The target was an HTH TetR-type domain-containing protein from Lactobacillaceae.

Target sequence: MKPKNETVRRQIIDAATDLIIETGIAGTSTVKVAKRINGAQSNIYSYFKSKEALIAGVFDYHQKLITATLAPALEDATSPKALITSVASALFEFATTHPTSIQIIAAFRAQPSLRHQLPAIDENDVFTKLFGLFRRYQQDGLIKPIPAEFLAEATFSIIVDYCNAKLAGEAYTSALDETTVAQLIADLVLLRA

Starting minibinder sequence: SLRRLFRYFARLARRTSDPDVRRFLLRIFRIFRRNYDRSGNDAGFELLFAALAESLRRILRRQ

Computed backbone of the complex, before any changes:
Amino acid sequence: MKPKNETVRRQIIDAATDLIIETGIAGTSTVKVAKRINGAQSNIYSYFKSKEALIAGVFDYHQKLITATLAPALEDATSPKALITSVASALFEFATTHPTSIQIIAAFRAQPSLRHQLPAIDENDVFTKLFGLFRRYQQDGLIKPIPAEFLAEATFSIIVDYCNAKLAGEAYTSALDETTVAQLIADLVLLRA
Amino acid sequence: SLRRLFRYFARLARRTSDPDVRRFLLRIFRIFRRNYDRSGNDAGFELLFAALAESLRRILRRQ
Repeated sequence: MKPKNETVRRQIIDAATDLIIETGIAGTSTVKVAKRINGAQSNIYSYFKSKEALIAGVFDYHQKLITATLAPALEDATSPKALITSVASALFEFATTHPTSIQIIAAFRAQPSLRHQLPAIDENDVFTKLFGLFRRYQQDGLIKPIPAEFLAEATFSIIVDYCNAKLAGEAYTSALDETTVAQLIADLVLLRA
Repeated sequence: SLRRLFRYFARLARRTSDPDVRRFLLRIFRIFRRNYDRSGNDAGFELLFAALAESLRRILRRQ
């Protein structure tokens, strides 16, 4: 067995990412990924034992990029409004520098049948910290008495969906700009505006 | 009930005269419905939809 090569593993992830964006998850296969990188399918299996493992690896790679941009946004949060502002700004900026990552995360979140096959959000330290901040603010009476994990999930999902729609050029994103979306999220989360 | 809130939210989205606002509201409604189908937590999503509906009514009134 030849040693694994991180450059080759990354090439496989990049090719699978492009294929998922072009043809969807259902239209993606290890054969098509191998063809995209001019490699044999057996080379794919050296890194990913199945299509399911490849899809999970693609999600994990892109989610790590998103959580790396979220981590510093959580450190400066002194209030729920500050937290919402920092998270939204970080994700809006991330969408401009990593558009394919937003597209992948949005595609995966739109596939309910796949959510059970992906790493649980509460197994990620950055999301666990975000949920903890929401719980603390809720205990302090600063955000609505809706379970903190649902509010945090809703916040993230609305931002990611909006970013993906904007990258796709959907007309409503010109009429409802980033400032309006951030205000909607603040209104949704804060107990008092 | 949660089903009544889904119908109320859908009616609110369809009654807006702004097609861009309607498109956005329907996307959010679809996301929340999918998350509800996976969580099985009726009370949490019922409260979330009620809060969203109230926020959207405030935004629409400012127009």

All structures and effects on binding described here were computed, not measured, and reflect how a structure prediction model judged each interface.

The first step made F24M + R38Q in the binder's second helix, where F24 had rested against target Y172, L176 and L184, and R38 against target P112. Predicted binding was improved, and the pair entered the baseline. M24 kept Y172 and L176 but gave up L184, while Q38 lay against target R115. A neutral amide may suit that positive neighbor better than arginine, although neither substitution was tested alone.

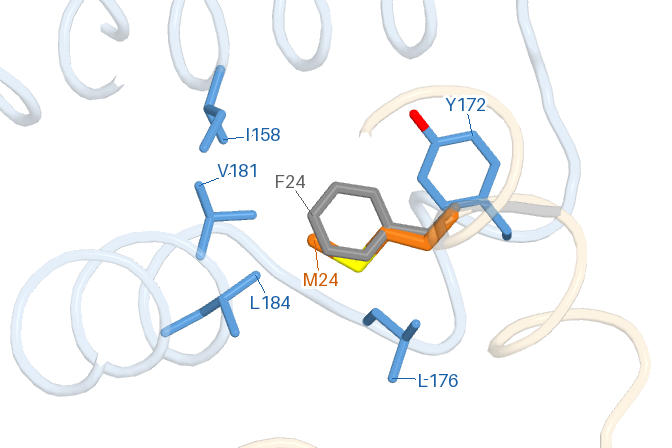
F24M beside target Y172, L176 and L184, with the old side chain gray, the new one orange and target residues blue. Here and below, any dashes link polar atoms that lie close in one sampled model; some don't hold up in repeat predictions, and the text doesn't count them.

D20M + R27V altered the same helix. D20 had touched target Y172 and A175; R27 had formed salt bridges with target D161 and E170, hydrogen-bonded to Y172 and contacted A165. The modelled interface deteriorated sharply. The binder shifted, and although M20 retained the old neighbors, V27 reached only target I158 and D161. Loss of the arginine's polar network was the likelier cause.

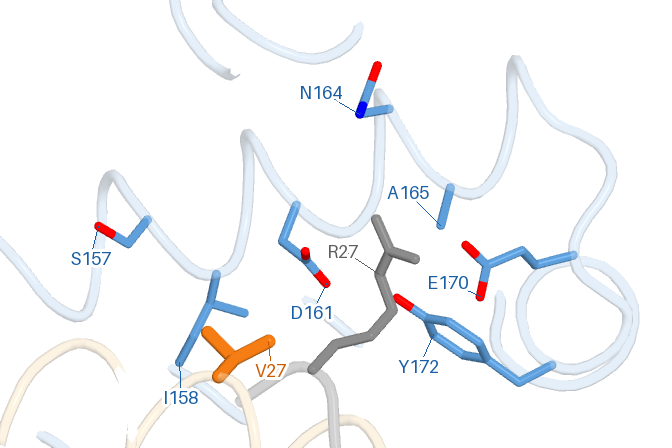
R27V among target I158, D161, E170 and Y172.

Next came R34K + R58E. Binder R34, in the second helix, had leaned on target A110 and P112, and R58, in the third, had paired with target D187. The calculation disfavored the combination. K34 only grazed A110, and E58 found no stable partner. Placing an acid near D187 plausibly cost something, but the shorter reach of lysine may also have mattered.

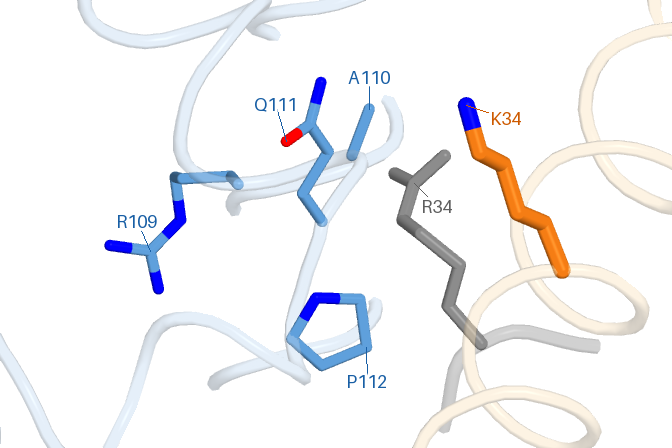
R34K near target A110 and P112.

R27N changed only the arginine that linked target D161, E170 and Y172. Predicted affinity was much lower, and the model could no longer place the binder reliably. Asparagine can form hydrogen bonds, but it was probably too short, and lacked the charge, to join both acids.

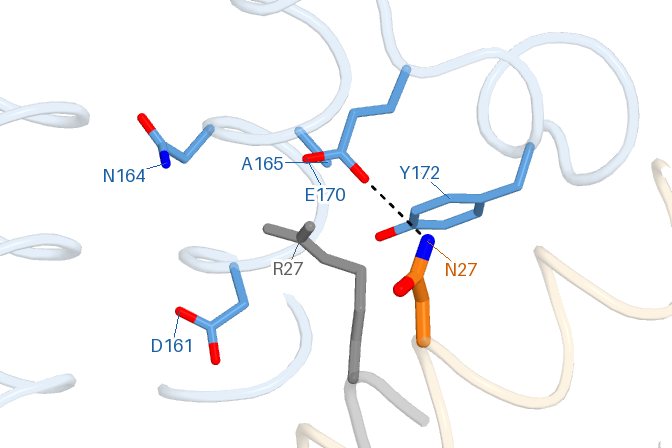
R27N with target D161, E170 and Y172.

R27F put an aromatic ring where the arginine had lain against target Y172 and bridged the two acids. It was far inferior by the score, with no dependable binding arrangement. Bulk and a flat surface apparently could not replace charge and hydrogen bonding.

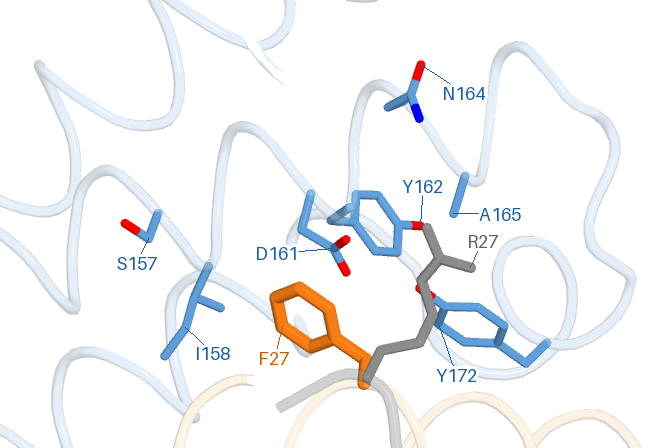
R27F, laid onto the earlier design's pose, near target D161, A165 and Y172.

In the third helix, S55V replaced a serine that had touched target D187. The modelled interface improved, and valine was carried forward. V55 kept D187 and added target L188, while binder I28 gained target I158 and L184 and binder F32 gained L188. Although binder R27 and L56 lost some packing, the small nonpolar side chain seemed to seat the binder better on this leucine-rich patch.

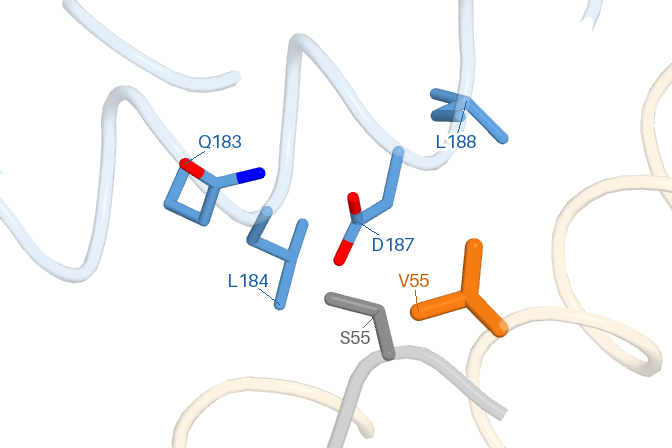
S55V beside target L184, D187 and L188.

I28L + R34N returned to the second helix. I28 had sat against target I158 and L184, while R34 had contacted target A110 and P112 and hydrogen-bonded to the backbone of R109. Predicted binding was greatly reduced. L28 traded L184 for D161, N34 kept only P112, and binder D20 and V21 lost target L176. Altered branching at 28 or lost reach at 34 could have been responsible.

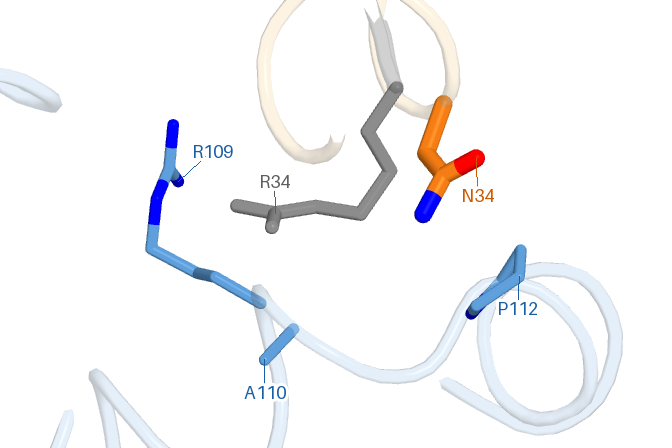
R34N near target R109, A110 and P112.

R27K exchanged one positive residue for another at the position that bound target D161, E170 and Y172. The calculation strongly disfavored it and gave no trustworthy placement. Charge alone thus appeared insufficient: arginine's broad guanidinium group can donate hydrogen bonds to several partners in a geometry that lysine cannot reproduce.

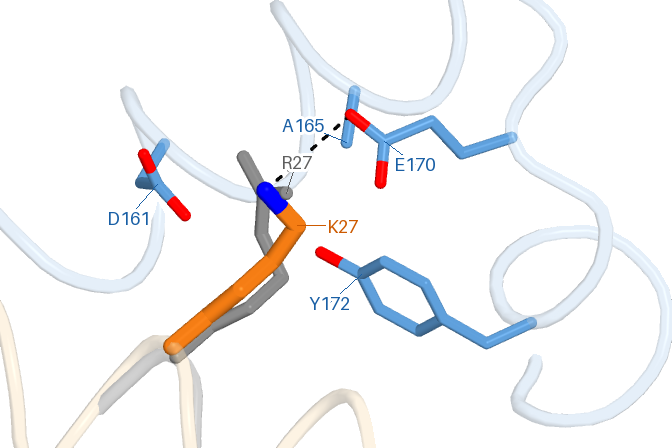
R27K with target D161, E170 and Y172.

I28L + A51R combined changes to the isoleucine against target I158 and L184 and to a third-helix alanine against target K144. Predicted affinity was far lower, and the docking became uncertain. Arginine may have been too large for the site, and would have brought like charge toward K144, but its effect could not be separated from that of L28.

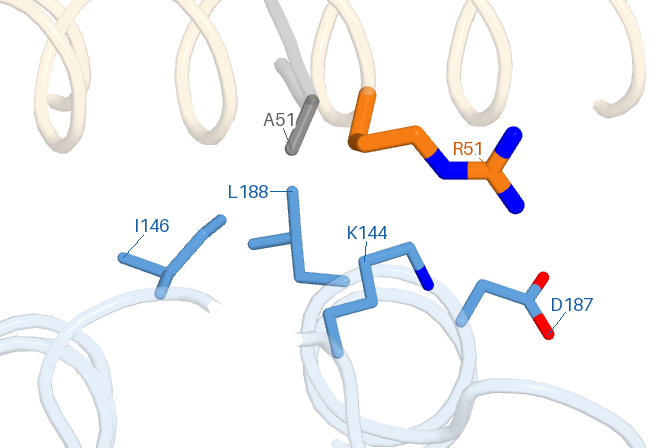
A51R near target K144, I146 and D187.

A51I enlarged the alanine beside target K144 without adding charge. The variant was far inferior by the score and had no reliable placement. This suggested that the helix approached the target too closely here to admit a branched side chain.

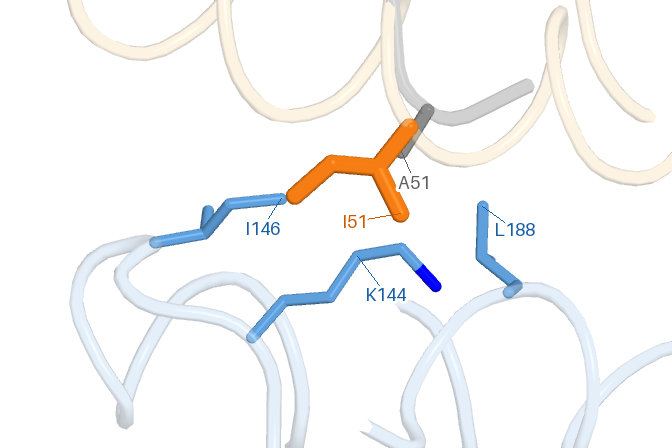
A51I, laid onto the earlier design's pose, near target K144, I146 and L188.

V21T + A51G altered a second-helix valine touching target L176 and removed the methyl group facing target K144. Predicted binding was again severely reduced, leaving the arrangement unresolved. Glycine may have weakened the helix and left a gap, while threonine put a hydroxyl at a nonpolar contact; either could have contributed.

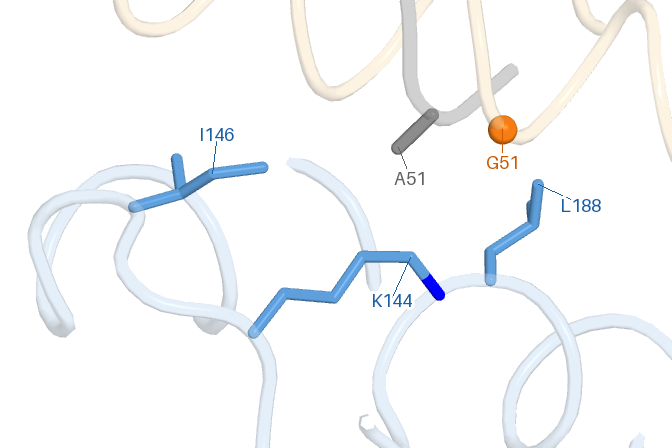
A51G beside target K144, I146 and L188.

L52V shortened a third-helix leucine that had only brushed target L188. The modelled interface deteriorated markedly. V52 brushed L188 too, so its own contacts did not explain the result. Elsewhere, binder M24 gained target V181, but V21 lost target L176 and I28 lost L184, hinting that L52 helped position the binder's helices.

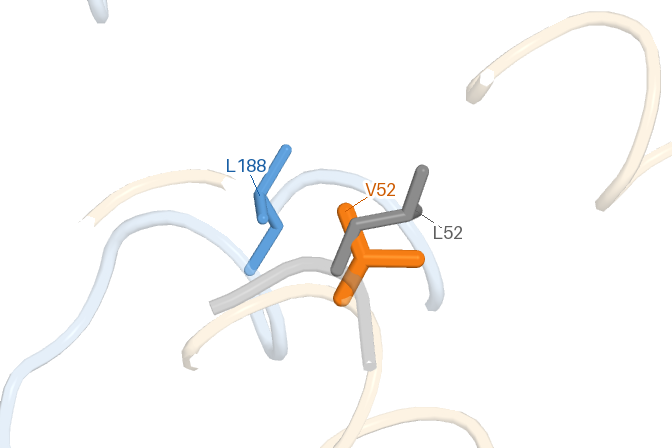
L52V next to target L188.

R27H + F45L replaced both the arginine engaging target D161, E170 and Y172 and a third-helix phenylalanine resting on target F150. The pair was heavily disfavored by the calculation, and no convincing complex emerged. A short, mostly neutral histidine was consistent with the other losses at 27, so the cost of L45 remained unknown.

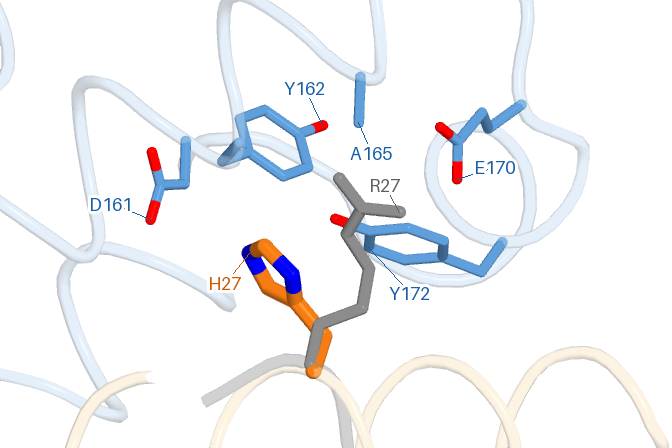
R27H among target D161, E170 and Y172.

R58Y removed an arginine that, in this baseline, lay near the like charge of target R192. Predicted affinity was much lower, and the binder's position became doubtful. Any relief of repulsion was evidently not enough. The salt bridge to target D187 seen earlier offered a possible explanation, since neither tyrosine nor glutamate could supply it.

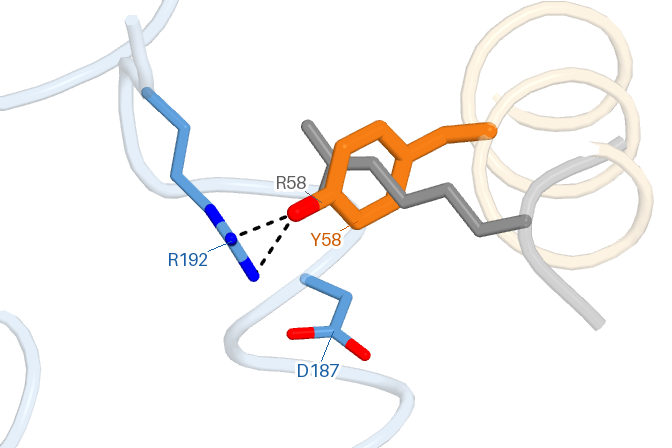
R58Y near target D187 and R192.

I28M + L48I changed the isoleucine against target I158 and L184 and a third-helix leucine in light contact with target I146, F150, L151, A154 and L188. The result was inferior by the score. M28 kept only I158, I48 settled on I146 and F150, and binder R34 lost its bond to the target R109 backbone. As with leucine at 28, the lost L184 contact may have mattered, though neither substitution was isolated.

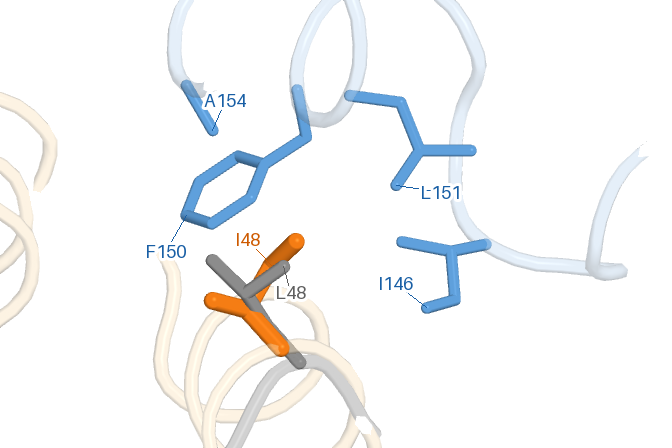
L48I among target I146, F150, L151 and A154.

F32M + N35M altered adjacent turns of the second helix. F32 had contacted target A154, I158 and L188, whereas N35 had scarcely reached target E153 and S157. The calculation favored the pair, which joined the baseline. M32 retained only L188, but M35 spread across target F150, E153 and A154, and binder L48 settled against target I146. Broader nonpolar coverage from 35 probably helped, though the credit belonged to the pair.

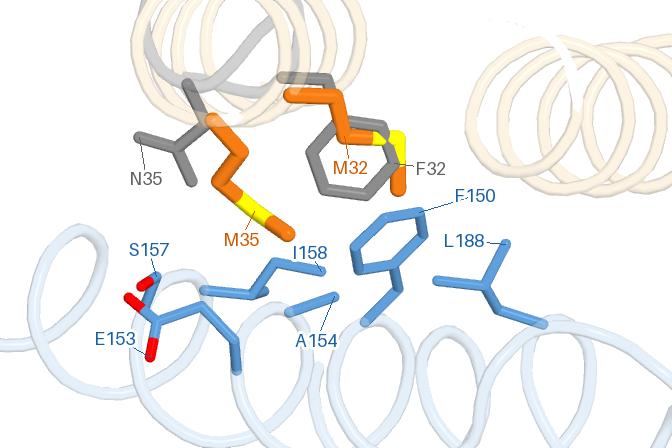
F32M + N35M with target F150, E153, A154, I158 and L188.

Y36A trimmed a second-helix tyrosine that had no persistent contact with the target. Predicted binding was essentially unchanged, and the baseline kept its tyrosine. A36 likewise had no partner; binder L52 gained target L188 while M35 lost F150. The ring appeared to contribute little to the interface.

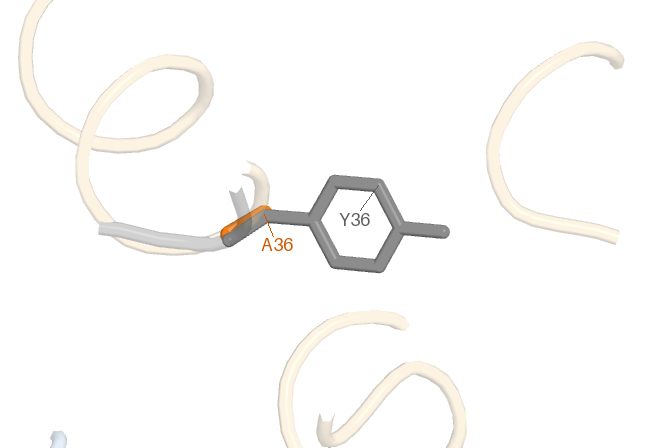
Y36A, with no target residue close enough to be drawn.

The best design overall carried F24M + F32M + N35M + R38Q + S55V. It was far superior to the starting design by the score, and its interface was predicted with confidence.

Final sequence: SLRRLFRYFARLARRTSDPDVRRMLLRIFRIMRRMYDQSGNDAGFELLFAALAEVLRRILRRQ

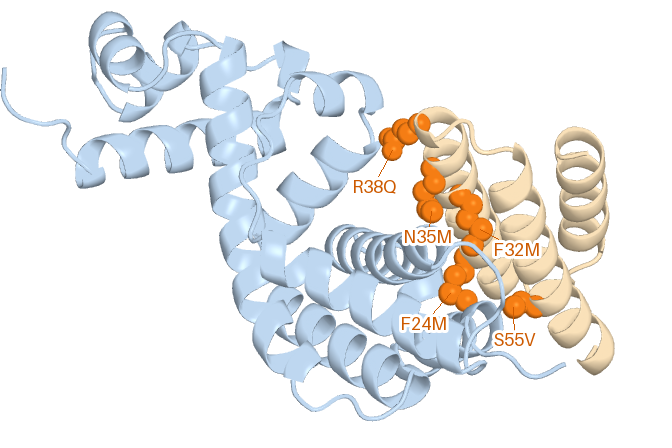
The final complex, with the target pale blue, the binder pale orange and side chains that differ from the start as orange spheres.

For this target, the predictions favored above all an arginine at binder position 27, joining target D161, E170 and Y172, with binder R23 also pairing with E170. No replacement was tolerated, not even lysine. Around this polar center they favored nonpolar binder side chains: V21 and M24 on target L176, I28 on I158 and L184, M32 and V55 on L188, L48 on I146 and L188, and M35 across F150, E153 and A154. At the edges, the preferred design had a neutral Q38 hydrogen-bonded to target R115, a long R34 reaching target A110 and a positive R58 paired with target D187. The evidence for most of these positions came from paired substitutions, and was more direct for R27, A51, L52, V55 and R58.

The calculations argued against enlarging binder A51 beside target K144, shortening L52 to valine or removing the positive charge at 58. Less directly, they also disfavored glycine at 51 and reshaping I28. Even conservative exchanges could be costly in the model, so side-chain length and branching appeared to matter alongside chemical class.